Fitting a nanobody to a nuclear transport factor 2 family protein

A surface that mixes greasy and charged side chains poses a chemical problem. Covering hydrophobic groups releases ordered water, but burying a charge is costly unless a partner replaces the water it loses. Our target, a nuclear transport factor 2 family protein from an unclassified Saccharopolyspora, presents such a mixture, and the binder is a nanobody. All structures and binding effects here are inferred by computation, not observed.

Target sequence: MTDSAQQQIQDVLNAYARACDTRDFDKLAQLVTDDVEIEREDGVHRGKEAFLRVYHQLLGDPEVWSKHLIVNVDVRVDGDSAEVASYFQAPMDKDGQGTIVFGEYADRFRRIDGRWWLSRKGIRIQRIFRADVLR

Starting nanobody: DVQLVESGGGVVQPGGSLRLSCVASGYSILDAPHGWYRQAPGKEREKVAHINFIGTTHYADSAKGRFTISRDESKNTVYLQMNSLRPEDTAAYYCRANNFITRKPYWGQGTLVTVSS

In silico complex, binder last:
Amino acid sequence: MTDSAQQQIQDVLNAYARACDTRDFDKLAQLVTDDVEIEREDGVHRGKEAFLRVYHQLLGDPEVWSKHLIVNVDVRVDGDSAEVASYFQAPMDKDGQGTIVFGEYADRFRRIDGRWWLSRKGIRIQRIFRADVLR
Amino acid sequence: DVQLVESGGGVVQPGGSLRLSCVASGYSILDAPHGWYRQAPGKEREKVAHINFIGTTHYADSAKGRFTISRDESKNTVYLQMNSLRPEDTAAYYCRANNFITRKPYWGQGTLVTVSS
Repeated sequence: MTDSAQQQIQDVLNAYARACDTRDFDKLAQLVTDDVEIEREDGVHRGKEAFLRVYHQLLGDPEVWSKHLIVNVDVRVDGDSAEVASYFQAPMDKDGQGTIVFGEYADRFRRIDGRWWLSRKGIRIQRIFRADVLR
Repeated sequence: DVQLVESGGGVVQPGGSLRLSCVASGYSILDAPHGWYRQAPGKEREKVAHINFIGTTHYADSAKGRFTISRDESKNTVYLQMNSLRPEDTAAYYCRANNFITRKPYWGQGTLVTVSS
């Protein structure tokens, strides 16, 4: 039984989100192509080493609690490529400094040897809300 | 209008300390990440320190253990404390705020730091 491209891509997105929240950079590296790109507000970062460096900088603080939630996933497959659009939100807390980030991902995936890999992560933050953290 | 104004630069001997200030107006410093960058003559501008909107910090290898980025909400100010200064720290230092929503960076005018004996 073979999972559909949509299901395999969803599994990668779920693994990505969990890896971010648990700071599992080894797992994050296992989800992406060697030539992966990440586009953020400061431009495009190219290659797996640069990709992981962005995530070390964003997520390396173990005092930050977060949950990355990826929803409304729209997958468009074209052969061994896929364009994947989604909404995301990420509530975060550090020392009672609560925020909720809302935005969209514009991602690209490639199929290599029957497996789908993230090849480009496009991040567009659209709203950030401050929140009281109840303890 | 968004504005960043740096101050606190000057001439200092090796081993000395300086504290740079970046006063922001037109927004709350809690609403954006900030960084300190520097550019020595003939060199490309490089990031030395960063603080994101939730308070997580990151430093270039050349700055780790010597420089500290911080912020004070009540004064709407971002600081760079520079200790154990070396001649290679000589540069113009710039504050940058990054608006995640508009993707428009804002830069200050810069403040000059000279480390010489």

Numbering runs sequentially along each chain, without an antibody scheme. Every swap is in the binder, and each variant is compared with the parent sequence, meaning the best design so far.

Carrying Ile54Val, the binder is predicted to interact more weakly than the parent sequence. The swap trims a carbon from this CDR2 residue, but neither design settles into a reliable pose, so contacts cannot explain the loss. Ile54 stays.

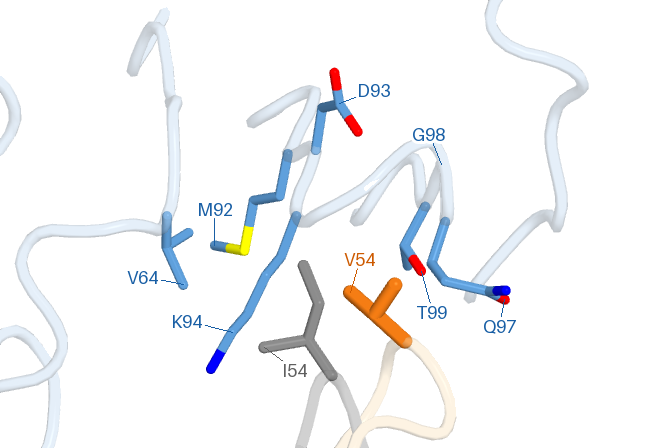
Ile54Val near target Val64, Met92, Lys94 and Thr99, with the old side chain gray, the new one orange and target residues blue. These views use one predicted model apiece and draw its polar contacts as dashes; the description keeps to bonds found in a majority of the models.

The predicted binding verdict on Pro33Val is an improvement. Where the parent had no dependable placement, Val33 in CDR1 now grazes target Glu41. So light a touch explains little; removing proline's ring may instead let the loop adopt a more suitable shape. Val33 joins the parent sequence.

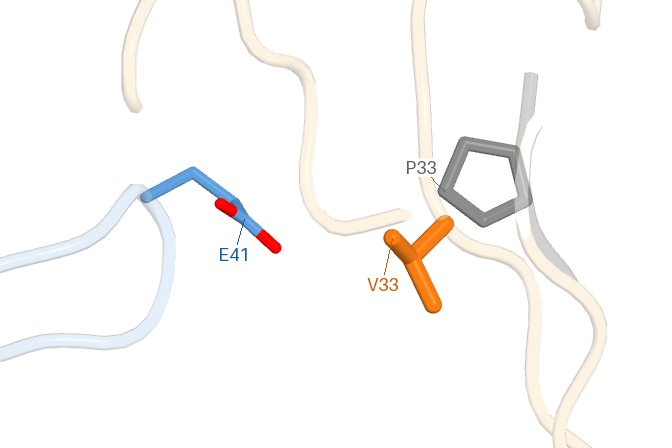
Pro33Val beside target Glu41.

Under Ile54Val, now on the new parent, predicted binding is far worse. Ile54 rests against target Met92 and Thr99, whereas the valine variant has no trustworthy pose. The extra carbon plausibly supplies packing that this parent cannot spare, and isoleucine remains.

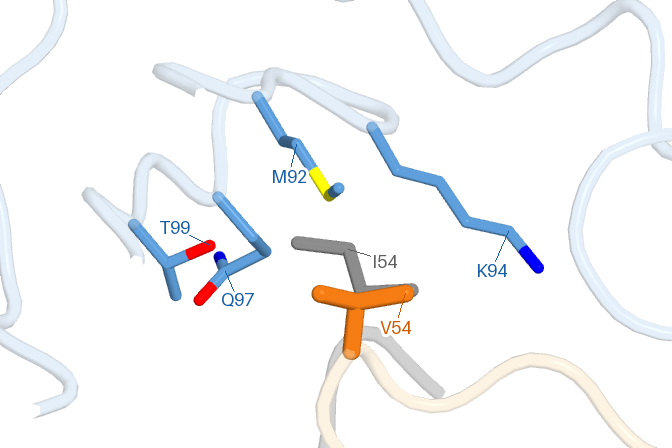
Ile54Val laid onto the earlier design's pose, with target Met92, Lys94, Gln97 and Thr99.

Consider His58Asn, which leaves predicted binding about the same. In CDR2, His58 lies against target Gln57, and the smaller asparagine only brushes it. The ring's contact seems to be worth little, and the parent sequence stands.

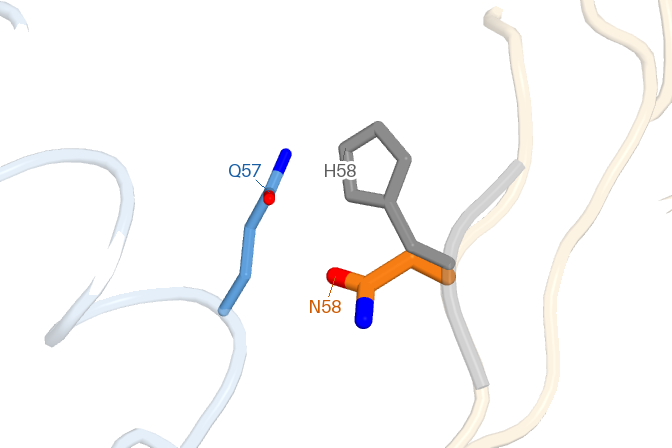
His58Asn beside target Gln57.

With Asn98Thr, the modelled interaction is weaker than the parent's. Asn98 in CDR3 just reaches target Glu41 and Asp42, while the threonine variant cannot be placed reliably. Such faint contacts do not account for the loss. Asn98 is kept.

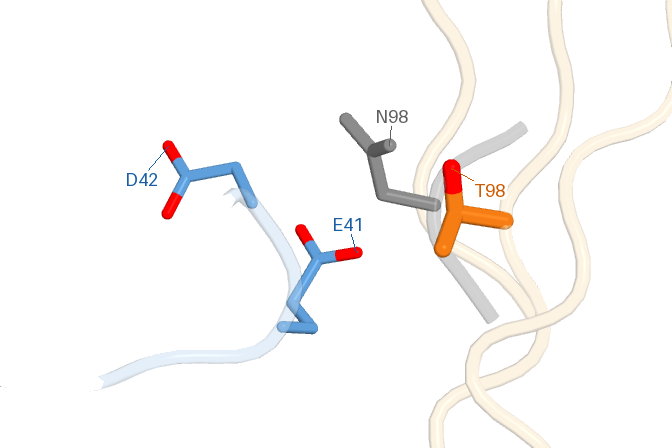
Asn98Thr near target Glu41 and Asp42.

For Phe100Tyr, the computed verdict is better binding. Either ring at this CDR3 position packs against target Glu41, Ile125 and Ile128. The new contacts come from binder Arg103, which now hydrogen-bonds to the backbone of target Arg40 and leans on Glu41. Tyrosine may suit this boundary between greasy and charged surface, its hydroxyl perhaps helping to settle the loop. Tyr100 is carried forward.

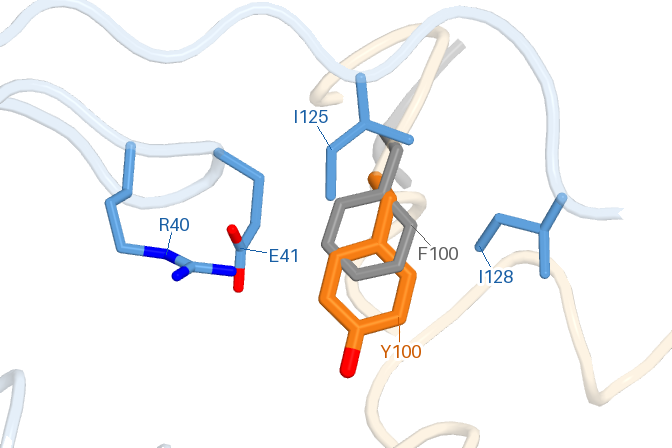
Phe100Tyr with target Arg40, Glu41, Ile125 and Ile128.

Under Leu30Glu, binding is expected to be far worse. Leu30 in CDR1 packs against target Arg130, so an acid might seem a natural partner, yet the variant loses its defined pose. Arginine also offers nonpolar surface, and leucine probably uses it without the cost of stripping water from a carboxylate. Leu30 stays.

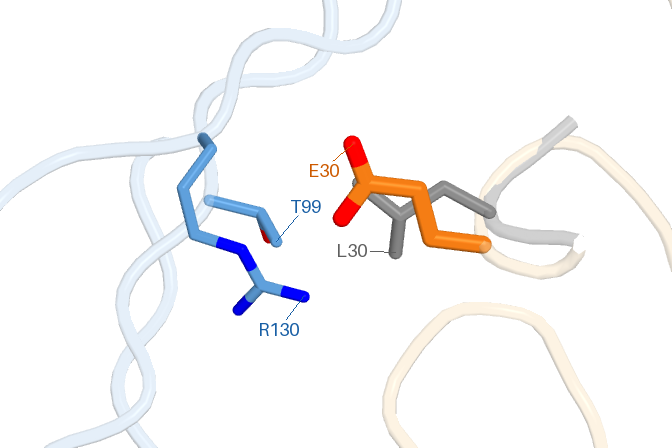
Leu30Glu laid onto the earlier design's pose, with target Thr99 and Arg130.

Let's talk about Asp31Leu + Thr56Val + His58Asn, which is predicted to help binding. In CDR1, Asp31 had no lasting contact, whereas Leu31 meets target Ile128. In CDR2, Val56 gives up threonine's hydrogen bond to target Asp61 but still packs there and also reaches Lys94. Asn58 keeps contact with target Gln57 and adds a hydrogen bond to its backbone, while binder Gly55 loses its backbone bond to Lys94. Added nonpolar contact may outweigh the lost bonds, but no single swap can take the credit, and His58Asn alone was neutral earlier. All three enter the parent sequence.

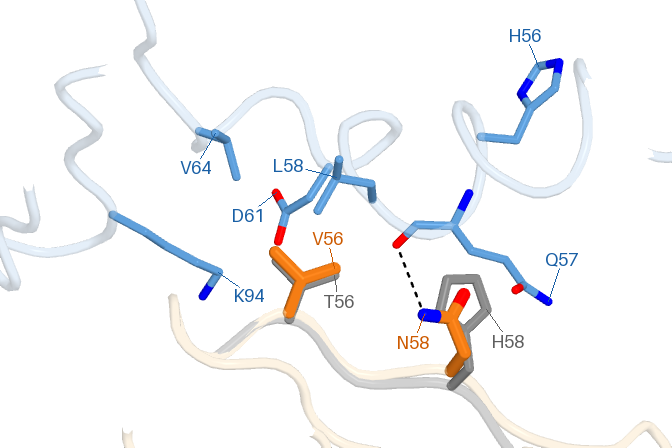
Thr56Val and His58Asn with target Gln57, Leu58, Asp61, Val64 and Lys94.

Carrying Thr57Ala, the binder roughly matches the parent in predicted strength. Neither side chain at this CDR2 position keeps in contact with the target, which likely explains the indifference. Thr57 remains.

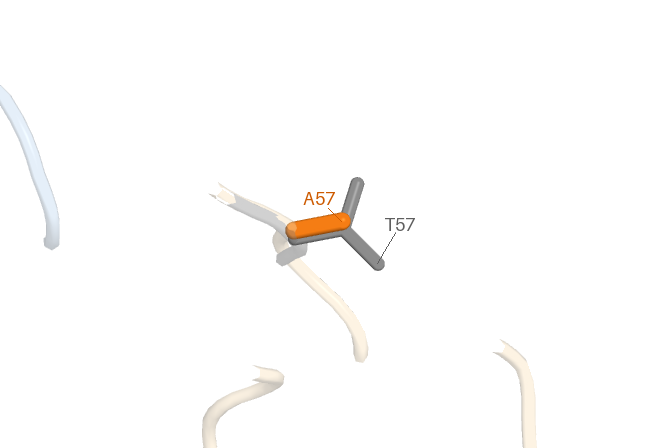
Thr57Ala, with no target residue close enough to draw.

On Val56Leu, the predicted verdict is weaker binding. Leucine retains target Asp61 and Lys94 and extends to Val64, but binder Asn58 loses its hydrogen bond to the backbone of target Gln57. The larger side chain may nudge CDR2 out of position, so touching more of the target need not help. Val56 is kept.

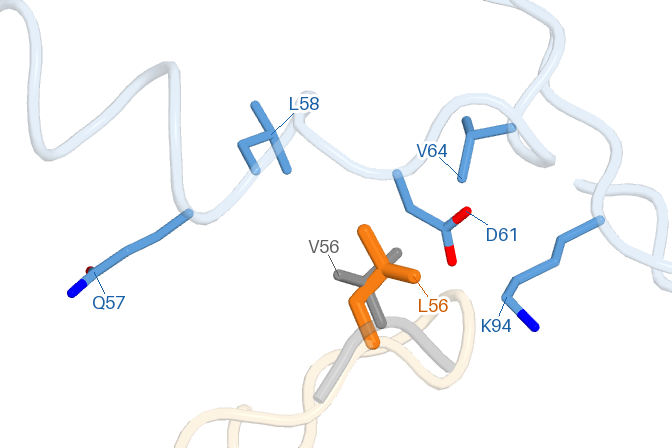
Val56Leu with target Gln57, Asp61, Val64 and Lys94.

Under Leu30Ile + Ile54Val + Asn98Ile, predicted binding is essentially unaffected. Ile30 packs on target Arg130, which Leu30 only skims in this parent. Val54 holds target Met92 but lets go of Asp93 and Lys94, while Ile98 adds target Asp42 to the existing Glu41 contact. Elsewhere in the binder, Val33 settles against Glu41, Arg103 loses its bond to the Arg40 backbone, and Arg71 approaches the like charge of Arg130. Gains and losses may cancel, and the parent sequence is unchanged.

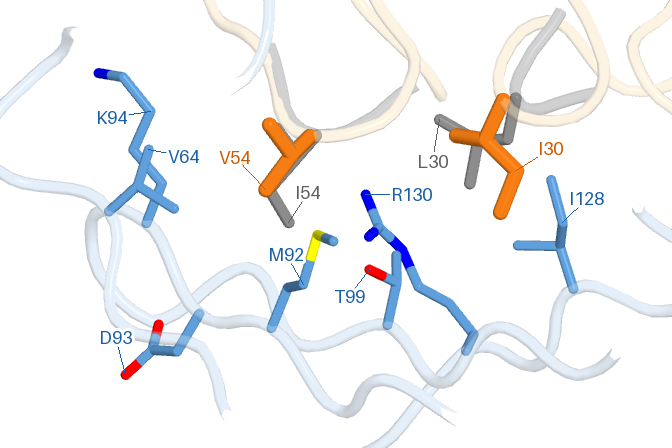
Ile54Val and Leu30Ile with target Met92, Asp93, Lys94, Ile128 and Arg130.

Now take Val56Ile, which hurts predicted binding. Isoleucine keeps target Asp61 and gains Val64, but drops Lys94. As with leucine, an extra carbon reaches Val64 without benefit, suggesting that valine is already large enough. Val56 stays.

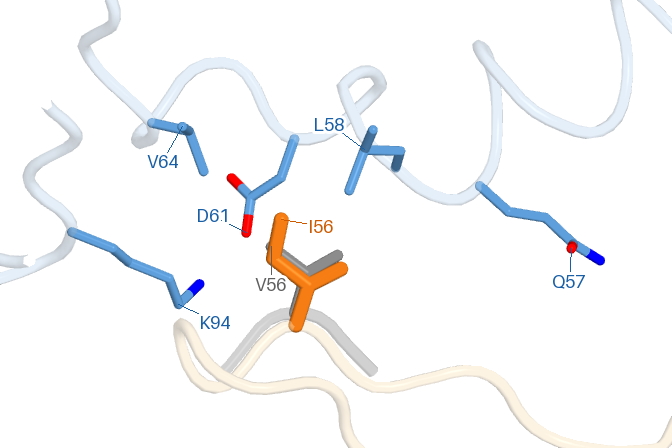
Val56Ile with target Asp61, Val64 and Lys94.

With Phe53Thr, the computed interaction is far weaker than the parent's. Phe53 in CDR2 covers target Met92, Thr99, Val101 and Ile128, and its backbone hydrogen-bonds to Gln97. The threonine variant finds no convincing pose, presumably because a small polar side chain cannot fill this largely hydrophobic patch on the strands. Phe53 is retained.

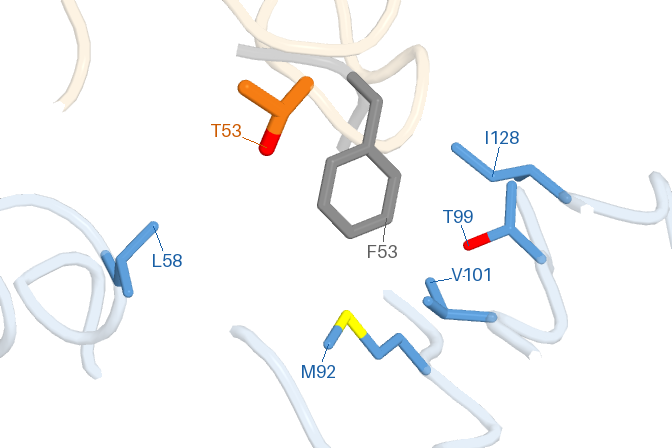
Phe53Thr with target Leu58, Met92, Thr99, Val101 and Ile128.

The modelled verdict on Ile54Val + Thr57Ala + Asn98Ile is that binding holds about steady. Val54 keeps target Met92 and trades Asp93 and Lys94 for Val64, position 57 remains out of contact, and Ile98 again adds target Asp42 to Glu41. Binder Val33 gains packing on Glu41, and Arg103 again loses its bond to Arg40. Valine at 54 is thus tolerated here, though we cannot tell whether the stronger parent or the accompanying swaps are responsible. None of the three is adopted.

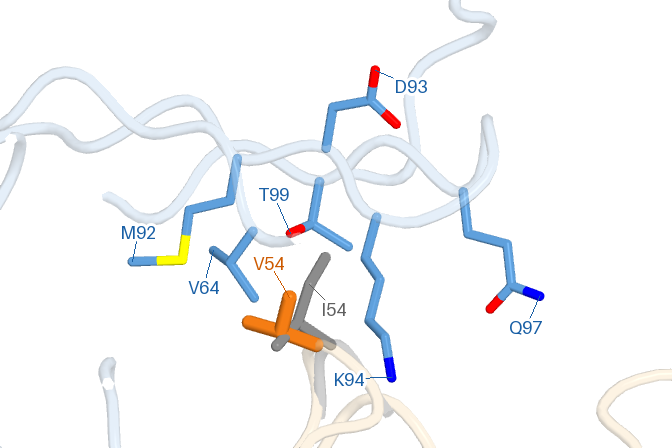
Ile54Val with target Val64, Met92, Asp93 and Lys94.

Under Leu31Tyr, expected binding is much the same. Tyrosine keeps leucine's contact with target Ile128, hydrogen-bonds to that residue's backbone and reaches Arg127. Binder Val33 gains packing on target Glu41 while Arg103 loses it. The added contacts bring no clear net gain, so Leu31 stays.

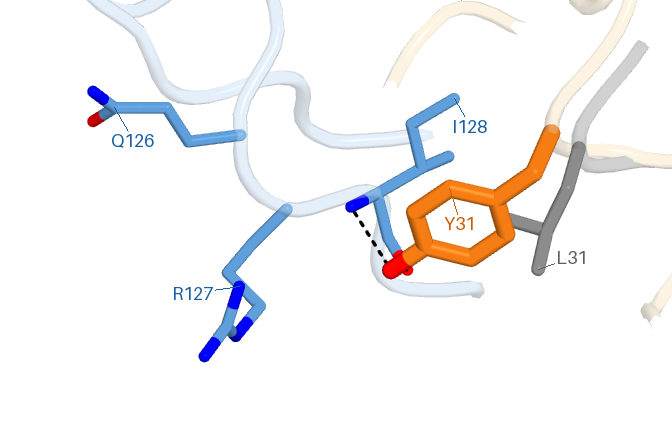
Leu31Tyr with target Gln126, Arg127 and Ile128.

The best design overall carries Asp31Leu + Pro33Val + Thr56Val + His58Asn + Phe100Tyr. It is predicted to bind far better than the starting nanobody, although its modelled interface is only moderately certain.

Final nanobody: DVQLVESGGGVVQPGGSLRLSCVASGYSILLAVHGWYRQAPGKEREKVAHINFIGVTNYADSAKGRFTISRDESKNTVYLQMNSLRPEDTAAYYCRANNYITRKPYWGQGTLVTVSS

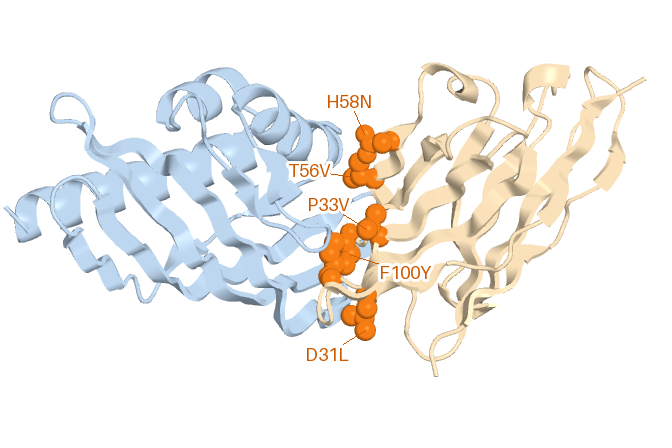
The whole final complex, target pale blue and binder pale orange, with side chains that differ from the start as orange spheres.

The predictions favor a hydrophobic center with polar contacts around it. Binder position 53 wants a large nonpolar ring over target Met92, Thr99, Val101 and Ile128, with isoleucine the safer neighbor at 54. Tyrosine is preferred at 100, against target Glu41, Ile125 and Ile128, and either leucine or tyrosine at 31 can cover Ile128. Position 56 suits a compact valine beside target Asp61 and Lys94, position 33 prefers valine to proline, and position 30 suits an aliphatic side chain near target Arg130.

Around this center, binder Asn58 hydrogen-bonds to target Gln57, Arg103 forms a salt bridge with Glu39, and framework residues Arg71 and Glu73 pair with Gln97 and Arg130 respectively, though those three charged residues were never varied. The predictions argue against shrinking Phe53, enlarging Val56, putting threonine at 98, or placing an acid at 30 merely because an arginine lies nearby.